# Mutating a nanobody against a Rap1a domain protein

The target is a Rap1a immunity protein domain-containing protein from Alphaproteobacteria, possibly a single domain of it.

Target sequence: MRSVLIAAIATAGITGAAQADNYKAMDLMSPCQEADNSARWGEAAETECEQYINGFVAALKATGNAGAGSMICPPEQNTPDEVRWAFMRWVHQDFSPRREMHASEALMETMKEAFPCN

Starting nanobody: DVQLVESGGGLVQPGGSLRLSCAASGDISIFLRLGWYRQAPGKQRELVATITKNGKIKYADSVKGRFTISRDNAKNTVYLQMNSLRPEDTAVYYCNAIDKPTEYGMPEYWGQGTLVTVSS

Structure prediction before any mutation:
Amino acid sequence: MRSVLIAAIATAGITGAAQADNYKAMDLMSPCQEADNSARWGEAAETECEQYINGFVAALKATGNAGAGSMICPPEQNTPDEVRWAFMRWVHQDFSPRREMHASEALMETMKEAFPCN
Amino acid sequence: DVQLVESGGGLVQPGGSLRLSCAASGDISIFLRLGWYRQAPGKQRELVATITKNGKIKYADSVKGRFTISRDNAKNTVYLQMNSLRPEDTAVYYCNAIDKPTEYGMPEYWGQGTLVTVSS
């Protein structure tokens, strides 16, 4: 049961967002940017972005891919915001190809670059 | 390039107050996020407070209820009102801004810092 749940969470690192097969970094970018921008929709957009990010980080932790002894150490405070801003920054460093990546792959690269364990 | 210049740091006794200012050389109303970070000697830089373009404010737990971030878009200035100061608030305080992202990047700007010392 837990192995199946972890696998479902890993493949559905997308489940918090009612995932399509092809959820790209640009699709995640939209609510993550809108969270800071829109007066009317910012809170809803923040929730959408953070639910995806929190699910992704939780799956990394549950599968042993984040935390002490691994390569990725997510921030302990303000986790969804710090990851969100790091994600936006990472995608914009090479925007054209990176916005087309699968959202989970872009987040993985973000975590490796922004939050290495040391 | 946007320049950020902090001011208002100094020596203050425990329980005292200071108001930090951060003057920007550009229009702060378009920045995605403005914030204050601090770094105490021998420690990593840590978040203190942020305010986003849509006005959402967040504080570090250690300062919540004692510090207030605000901005004046007409003056292109960000403020940090620090009340009930404690010795552990001693640090260099840095102003930070994240500009609107474009296909060429997401620019981030930092000030040079202003020292706050809380000591008897």

The site is mostly helical. It includes the target's acidic D36, E46, D81 and E82, a stretch bearing W85, M88, R89, H92 and F95, and loops around S38 and N78. All structures and effects here come from prediction, not measurement, and real binding may differ.

Residues are numbered sequentially along each chain, not by an antibody scheme. Every mutation is in the binder. Each mutant is made from and compared with the current lead, initially the starting nanobody, and its mutations are dropped unless it becomes the new lead.

## Mutant 1

Problem: K56 in CDR2 forms salt bridges with target D36 and E46. In CDR3, I98 rests on target W85, P101 meets target H92, and E103 grazes target H92 and F95. What do K56L, I98L, P101S and E103D do together?

Solution: Predicted affinity decreases sharply, and the binder cannot be placed reliably. Leucine cannot replace lysine's charge pairing, a plausible cause, though any of the mutations could contribute.

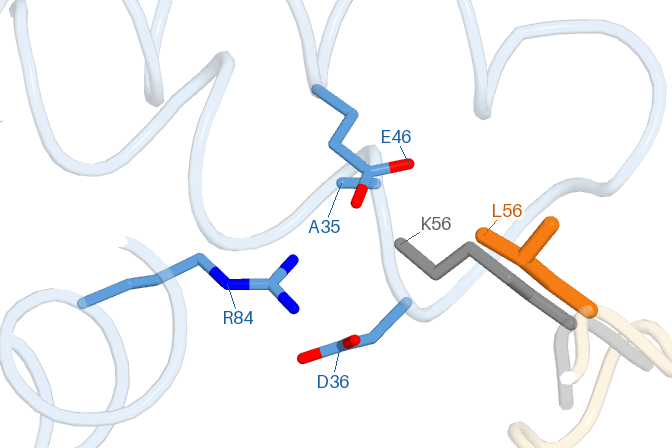
K56L near target A35, D36, E46 and R84, with the old side chain gray, the new one orange and target residues blue. Only one of the repeated predictions is pictured each time, with dashes for its possible hydrogen bonds; only those that persist from model to model count as bonds in the text.

## Mutant 2

Problem: R33 in CDR1 lies against target W85, and K58 in CDR2 pairs with target E46, E50 and D81. P101 contacts target H92, which G105 in CDR3 only brushes. How does a mutant with R33T, K58E, P101Q and G105L fare?

Solution: The set is computed to be strongly unfavorable, with no dependable binding mode. K58E would put a negative charge among acidic side chains, so repulsion may be part of the reason.

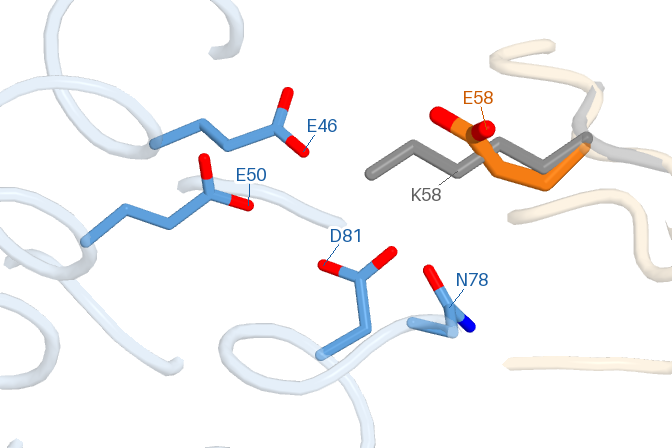
K58E, overlaid on the earlier pose, with target E46, E50, N78 and D81.

## Mutant 3

Problem: L32 in CDR1 touches target D36, K53 in CDR2 hydrogen-bonds to target N37, and K58 faces the acidic patch. What follows from L32H, K53Y and K58N?

Solution: There is a large decrease in predicted affinity, and the complex is uncertain. Removing both lysines probably weakens the attraction to this acidic surface, but their effects cannot be separated from that of L32H.

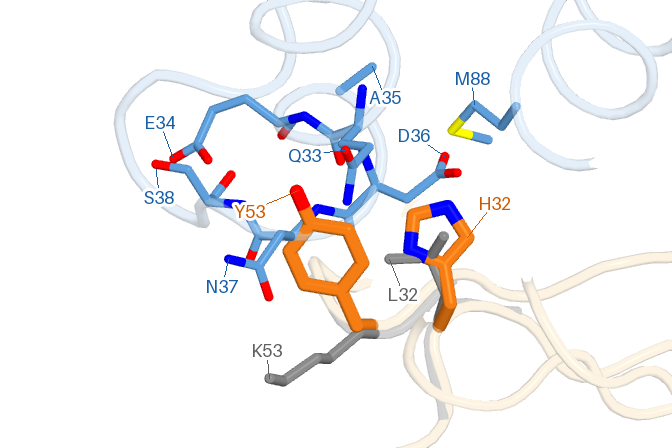
L32H and K53Y, overlaid on the earlier pose, near target Q33, D36, N37 and M88.

## Mutant 4

Problem: L32 contacts target D36, R33 leans on target W85, and T102 in CDR3 skims target H92. What is the effect of L32A, R33Y and T102V?

Solution: This combination is computed to be highly unfavorable and yields no trustworthy complex. Alanine offers less contact surface, and a rigid tyrosine ring may fit poorly where a flexible arginine lay.

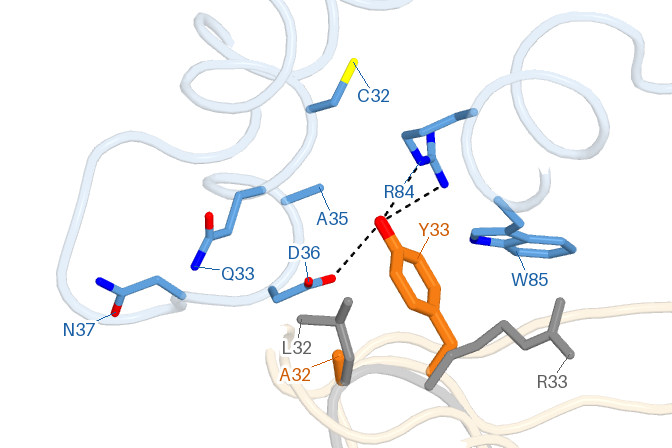
R33Y and L32A beside target D36, N37, R84 and W85.

## Mutant 5

Problem: K56 and K58 make salt bridges to the target's acidic patch, while CDR3 residues T102 and Y104 sit at the edge of target H92. Where do K56M, K58G, T102M and Y104F take the design?

Solution: Predicted affinity decreases steeply, leaving the binder's position unresolved. Methionine has lysine's reach without its charge, and glycine has neither, so the lost salt bridges are the likeliest explanation.

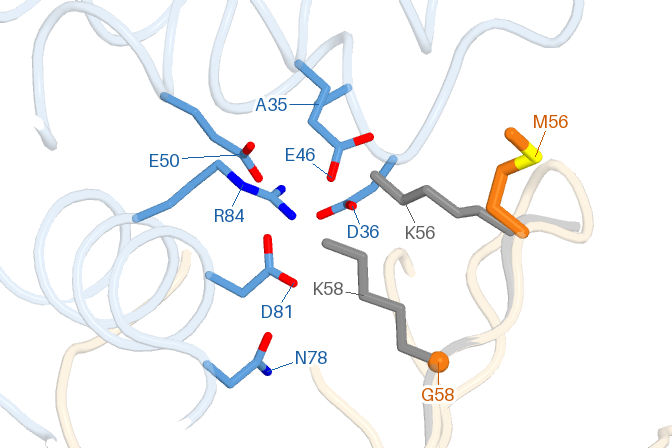
K56M and K58G, overlaid on the earlier pose, with target D36, E46, E50 and D81.

## Mutant 6

Problem: L32 touches target D36. N54 in CDR2 nestles against target D36 to S38 and hydrogen-bonds to the target backbone, while E108 in CDR3 forms a salt bridge with target R89. What happens with L32R, N54G and E108R?

Solution: The mutant is computed to be very unfavorable, and no credible arrangement emerges. Glycine removes N54's side chain, and R108 would face another positive charge. Either could matter, as could the arginine at 32.

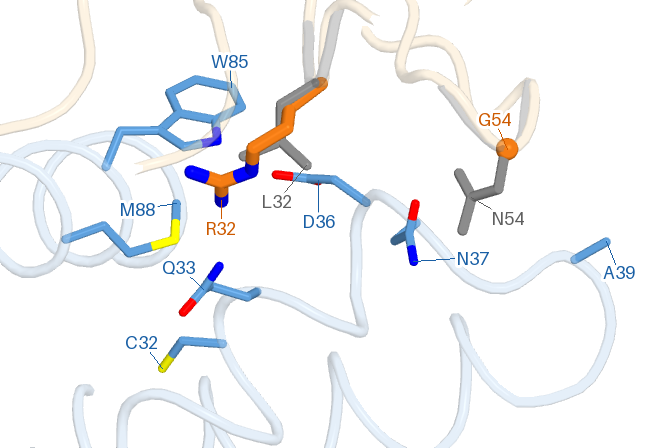
N54G and L32R, overlaid on the earlier pose, near target D36, N37, A39 and W85.

## Mutant 7

Problem: E108 pairs with the positive charge of target R89. What does E108V do alone?

Solution: Predicted affinity increases greatly, and this mutant becomes the current lead. V108 rests against target R89. Binder L32 gains contact with target W85, framework L47 reaches target E82, and the backbone of binder Y59 hydrogen-bonds to target N78, while N54 loses its hydrogen bonds to the target backbone.

An exposed salt bridge often gains little because water competes for both charges. Valine may do better by covering the nonpolar part of the arginine side chain and letting the binder settle differently.

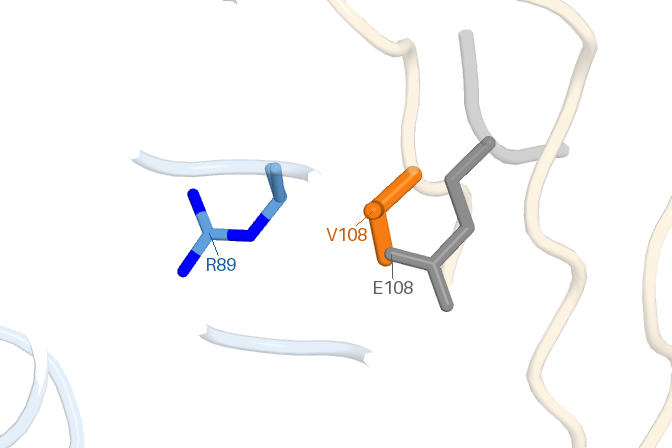
E108V next to target R89.

## Mutant 8

Problem: In the current lead, E103 in CDR3 has no lasting contact with the target. How does E103P compare?

Solution: The mutation is computed to be strongly unfavorable, and the binder has no reliable placement. No lost contact explains this. Proline restricts the backbone and may, in this sequence, bend CDR3 away from a shape that fits.

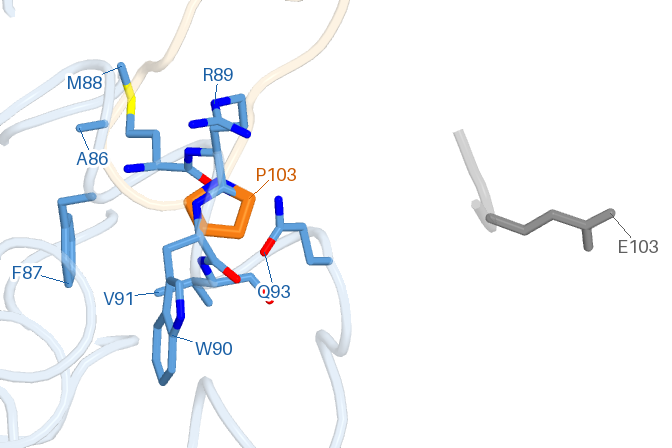
E103P, overlaid on the earlier pose, near target M88, R89, V91 and Q93.

## Mutant 9

Problem: L32 and R33 now both lie against target W85, and R33 also forms a salt bridge with target E82. P101 meets target H92. What comes of L32H, R33M and P101R?

Solution: A large decrease in predicted affinity follows, with the complex poorly defined. The mutant puts polar groups at two nonpolar contacts and removes the charge at 33, any of which might be responsible.

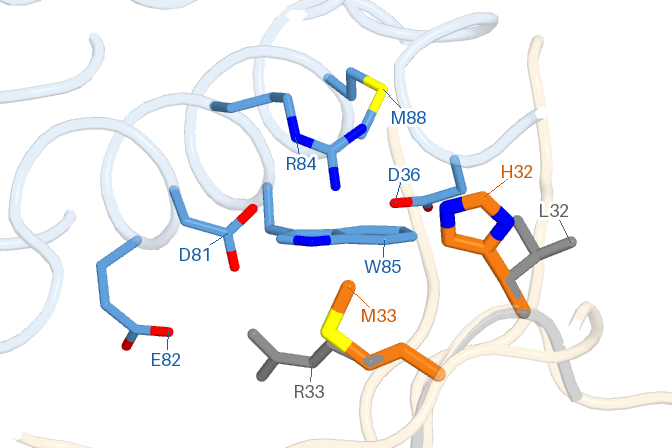
R33M and L32H, overlaid on the earlier pose, with target D36, E82, W85 and M88.

## Mutant 10

Problem: I98 sets its branched, nonpolar side chain against target W85. What is the result of I98N?

Solution: Predicted affinity is essentially unchanged, so the current lead stays. N98 only grazes target W85 and R89, and the binder repositions. L32 moves from target W85 to target D36, N37 and M88, while binder R33 and L47 lose their contacts with target E82. The new contacts may offset those lost.

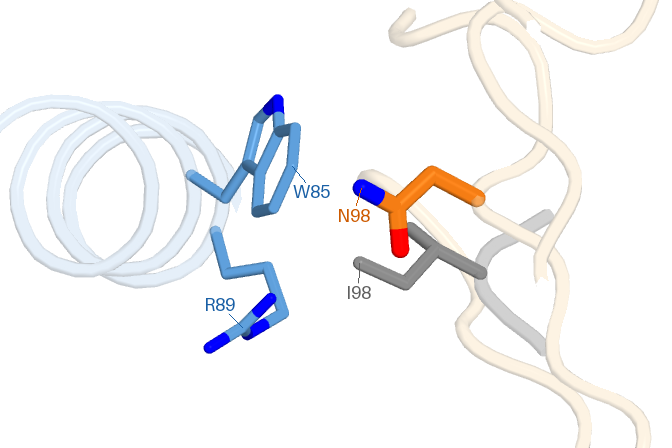
I98N beside target W85 and R89.

## Mutant 11

Problem: G105 in CDR3 lightly brushes target H92 and Q93. What does adding a side chain through G105I do?

Solution: Predicted affinity decreases substantially. I105 makes only glancing contact with target H92, so the contacts do not account for the size of the effect. The loop may need glycine's backbone freedom or its lack of bulk.

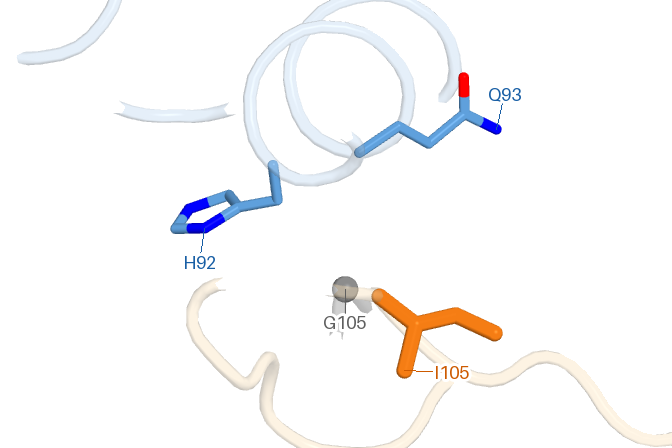
G105I near target H92 and Q93.

## Mutant 12

Problem: L32 and I98 contact target W85, K58 pairs with the acidic patch, and M106 in CDR3 lies across target M88, R89 and H92. How do L32R, K58N, I98V and M106S act together?

Solution: They are computed to be very unfavorable, and the binding mode is uncertain. Serine is probably too short and polar to cover methionine's surface, but the lost lysine and the charge at 32 are also suspects.

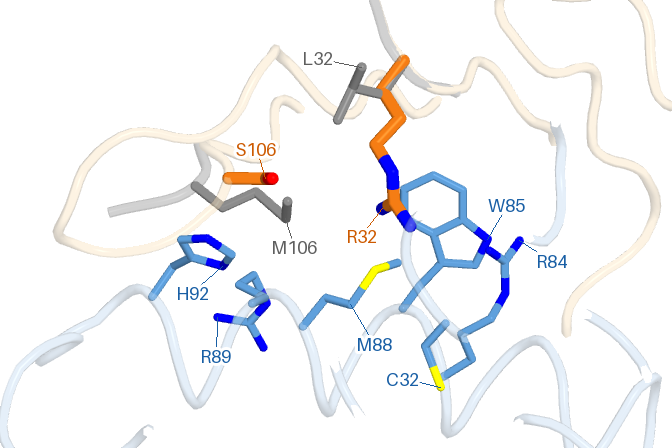
L32R and M106S, overlaid on the earlier pose, with target W85, M88, R89 and H92.

## Mutant 13

Problem: L32 rests on target W85, T52 in CDR2 sits against target D36, and G105 skims target H92 and Q93. What about L32V, T52R and G105F?

Solution: Predicted affinity decreases heavily, and no convincing complex forms. Arginine could pair with aspartate but may be too long for this spot. G105F also removes the glycine whose replacement is costly in mutant 11.

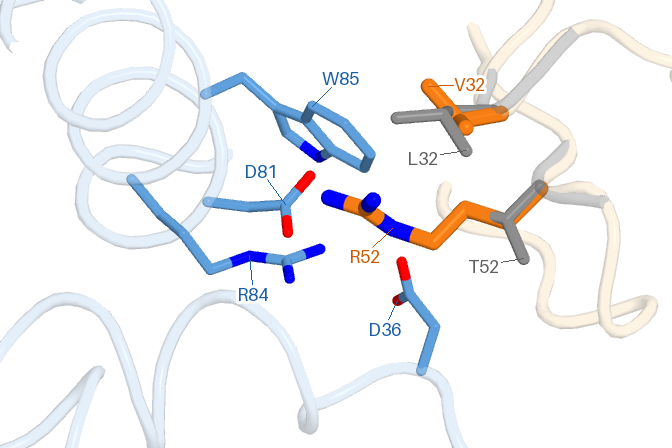
T52R and L32V, overlaid on the earlier pose, near target D36, D81, R84 and W85.

## Mutant 14

Problem: T52 touches target D36, while K100 and E103 in CDR3 make no persistent contact with the target. What do T52S, K100Q and E103P produce?

Solution: The set is computed to be favorable and becomes the current lead. S52 hydrogen-bonds to target D36, Q100 hydrogen-bonds to target N37, and P103 lies against target F95. As the binder reseats, L32 trades target W85 for target D36 and M88. Binder R33 and L47 leave target E82, and the binder's framework E46 hydrogen-bonds to target Q77.

Each new residue gains an interaction, so none takes sole credit. E103P is unfavorable alone in mutant 8, which suggests that its partners here allow an arrangement where proline fits.

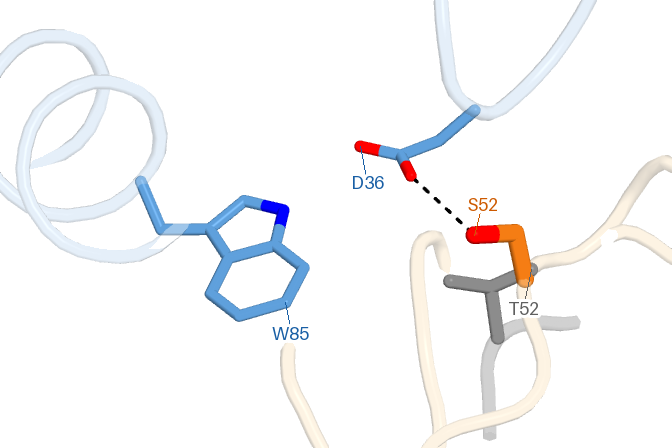
T52S beside target D36 and W85.

## Mutant 15

Problem: R33 still lies against target W85, now without its salt bridge. What does the single mutation R33F do?

Solution: Predicted affinity decreases drastically, and the binder cannot be positioned with confidence. An aromatic ring might seem a natural partner for tryptophan, but this position appears to prefer a flexible, positive side chain, perhaps because of the indole ring and the acidic residues nearby.

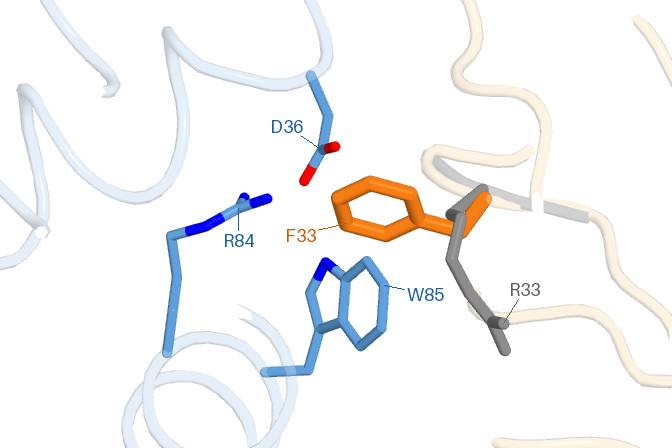
R33F, overlaid on the earlier pose, with target D36, R84 and W85.

## Mutant 16

Problem: D99 in CDR3 has no regular partner on the target. How does D99E compare?

Solution: The mutation is computed to be about neutral and is not kept. E99 also stays clear of the target, so lengthening the side chain while keeping its charge probably leaves the interface undisturbed.

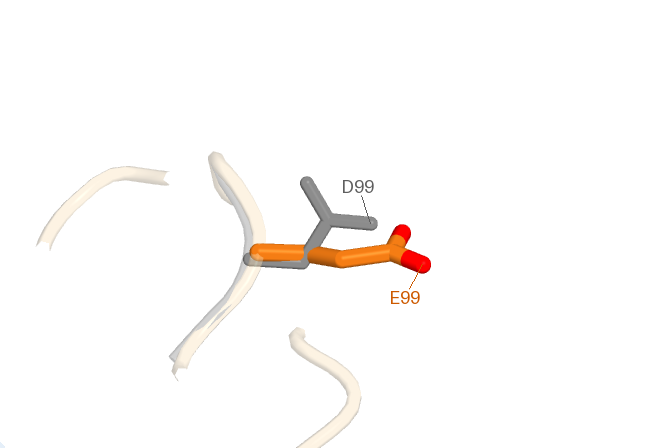
D99E, with no target residue close enough to be drawn.

## Mutant 17

Problem: R33 and the CDR2 residue T50 both touch target W85, and K58 pairs with target E46, E50 and D81. What results from R33N, T50V and K58Q?

Solution: This mutant is computed to be highly unfavorable, with no well-defined complex. Amides can hydrogen-bond but cannot form salt bridges, so losing the positive charges probably matters more than the similarly sized valine at 50.

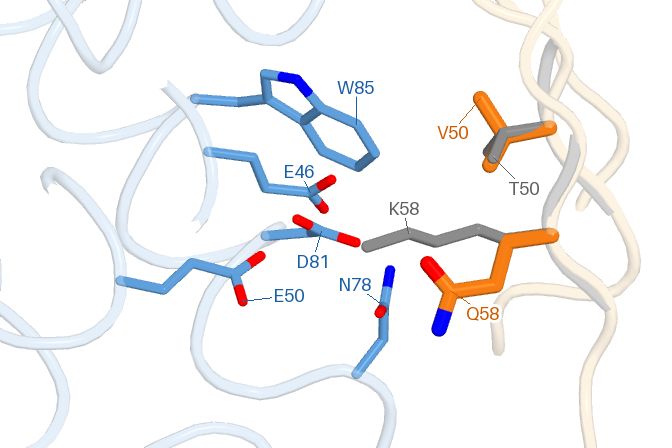
K58Q and T50V, overlaid on the earlier pose, near target E46, E50, D81 and W85.

## Mutant 18

Problem: R33 and T50 contact target W85, whereas I30 in CDR1 and D99 have no consistent target contact. What is the effect of I30S, R33K, T50S and D99E?

Solution: Predicted affinity increases, making this the current lead. K33 keeps the contact with target W85, S50 only brushes that ring, and S30 and E99 stay off the target. Binder E46 now also rests against target Q77.

Lysine preserves the flexible, positive character of position 33, but the contacts do not clearly explain the gain. D99E is neutral alone, which points tentatively to the other mutations.

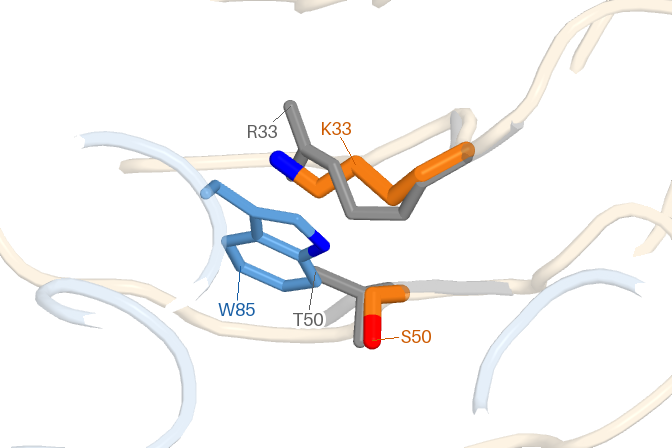
R33K and T50S beside target W85.

## Mutant 19

Problem: L32 contacts target D36 and M88, K33 lies on target W85, S52 hydrogen-bonds to target D36, and G105 grazes target H92. What do L32W, K33I, S52I and G105N do?

Solution: There is a large decrease in predicted affinity, and the binder moves. W32 touches target Q33 and D36 and hydrogen-bonds to target N37. I33 and I52 both meet target W85, but I52 touches target D36 without a hydrogen bond, and N105 has no stable contact. In the framework, binder Y37 loses target E82 and binder E46 loses target Q77. The added bulk probably displaces the binder, and losing the charge at 33 or the glycine may add to the cost.

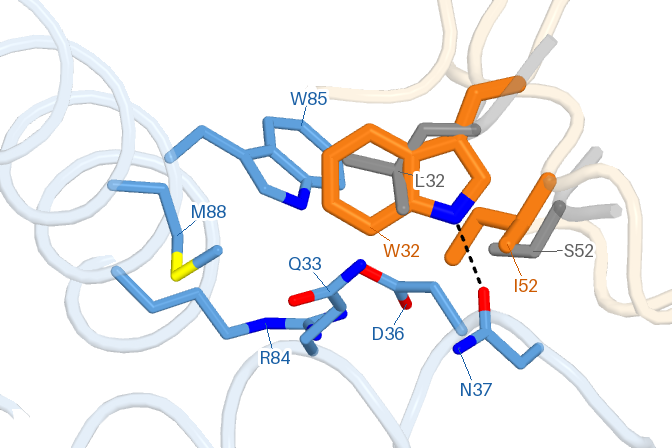
L32W and S52I near target Q33, D36, N37, W85 and M88.

## The final design

Mutant 18 is the best design overall, with a confidently modelled interface and a large increase in predicted affinity over the start. It carries E108V from mutant 7; T52S, K100Q and E103P from mutant 14; and I30S, R33K, T50S and D99E.

Final nanobody: DVQLVESGGGLVQPGGSLRLSCAASGDISSFLKLGWYRQAPGKQRELVASISKNGKIKYADSVKGRFTISRDNAKNTVYLQMNSLRPEDTAVYYCNAIEQPTPYGMPVYWGQGTLVTVSS

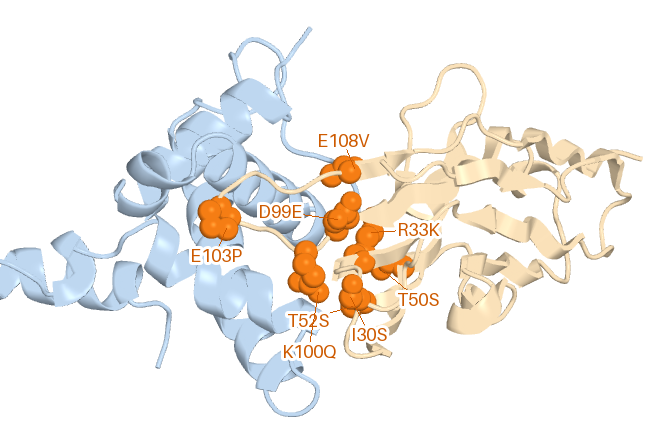
The final complex, with the target pale blue, the binder pale orange and side chains that differ from the start as orange spheres.

## What this target wants from a binder

The predictions favor positive charge facing the target's acidic patch. Binder K56 pairs with target E46, and K58 with target E46 and D81. Every mutant replacing either lysine is computed to be unfavorable, though always alongside other mutations. Around target A35 to S38, the favored partners are hydrogen bonders: S52, N54, Q100 and the backbone of K53. Framework Y37, E46 and L47 extend the interface to target E82, Q77 and N78.

Along the target helix from W85 to F95, the predictions favor mostly nonpolar contact from L32, I98, P101, P103, M106 and V108. Valine at 108 does much better than the glutamate that pairs with target R89. Position 98 tolerates asparagine, while proline at 103 succeeds only alongside T52S and K100Q. Against target W85, position 33 does best with lysine or arginine.

The predictions argue most directly against an aromatic ring at 33 and against replacing G105. On the weaker evidence of combined mutations, they also discourage removing the CDR2 lysines, enlarging position 52, or replacing L32.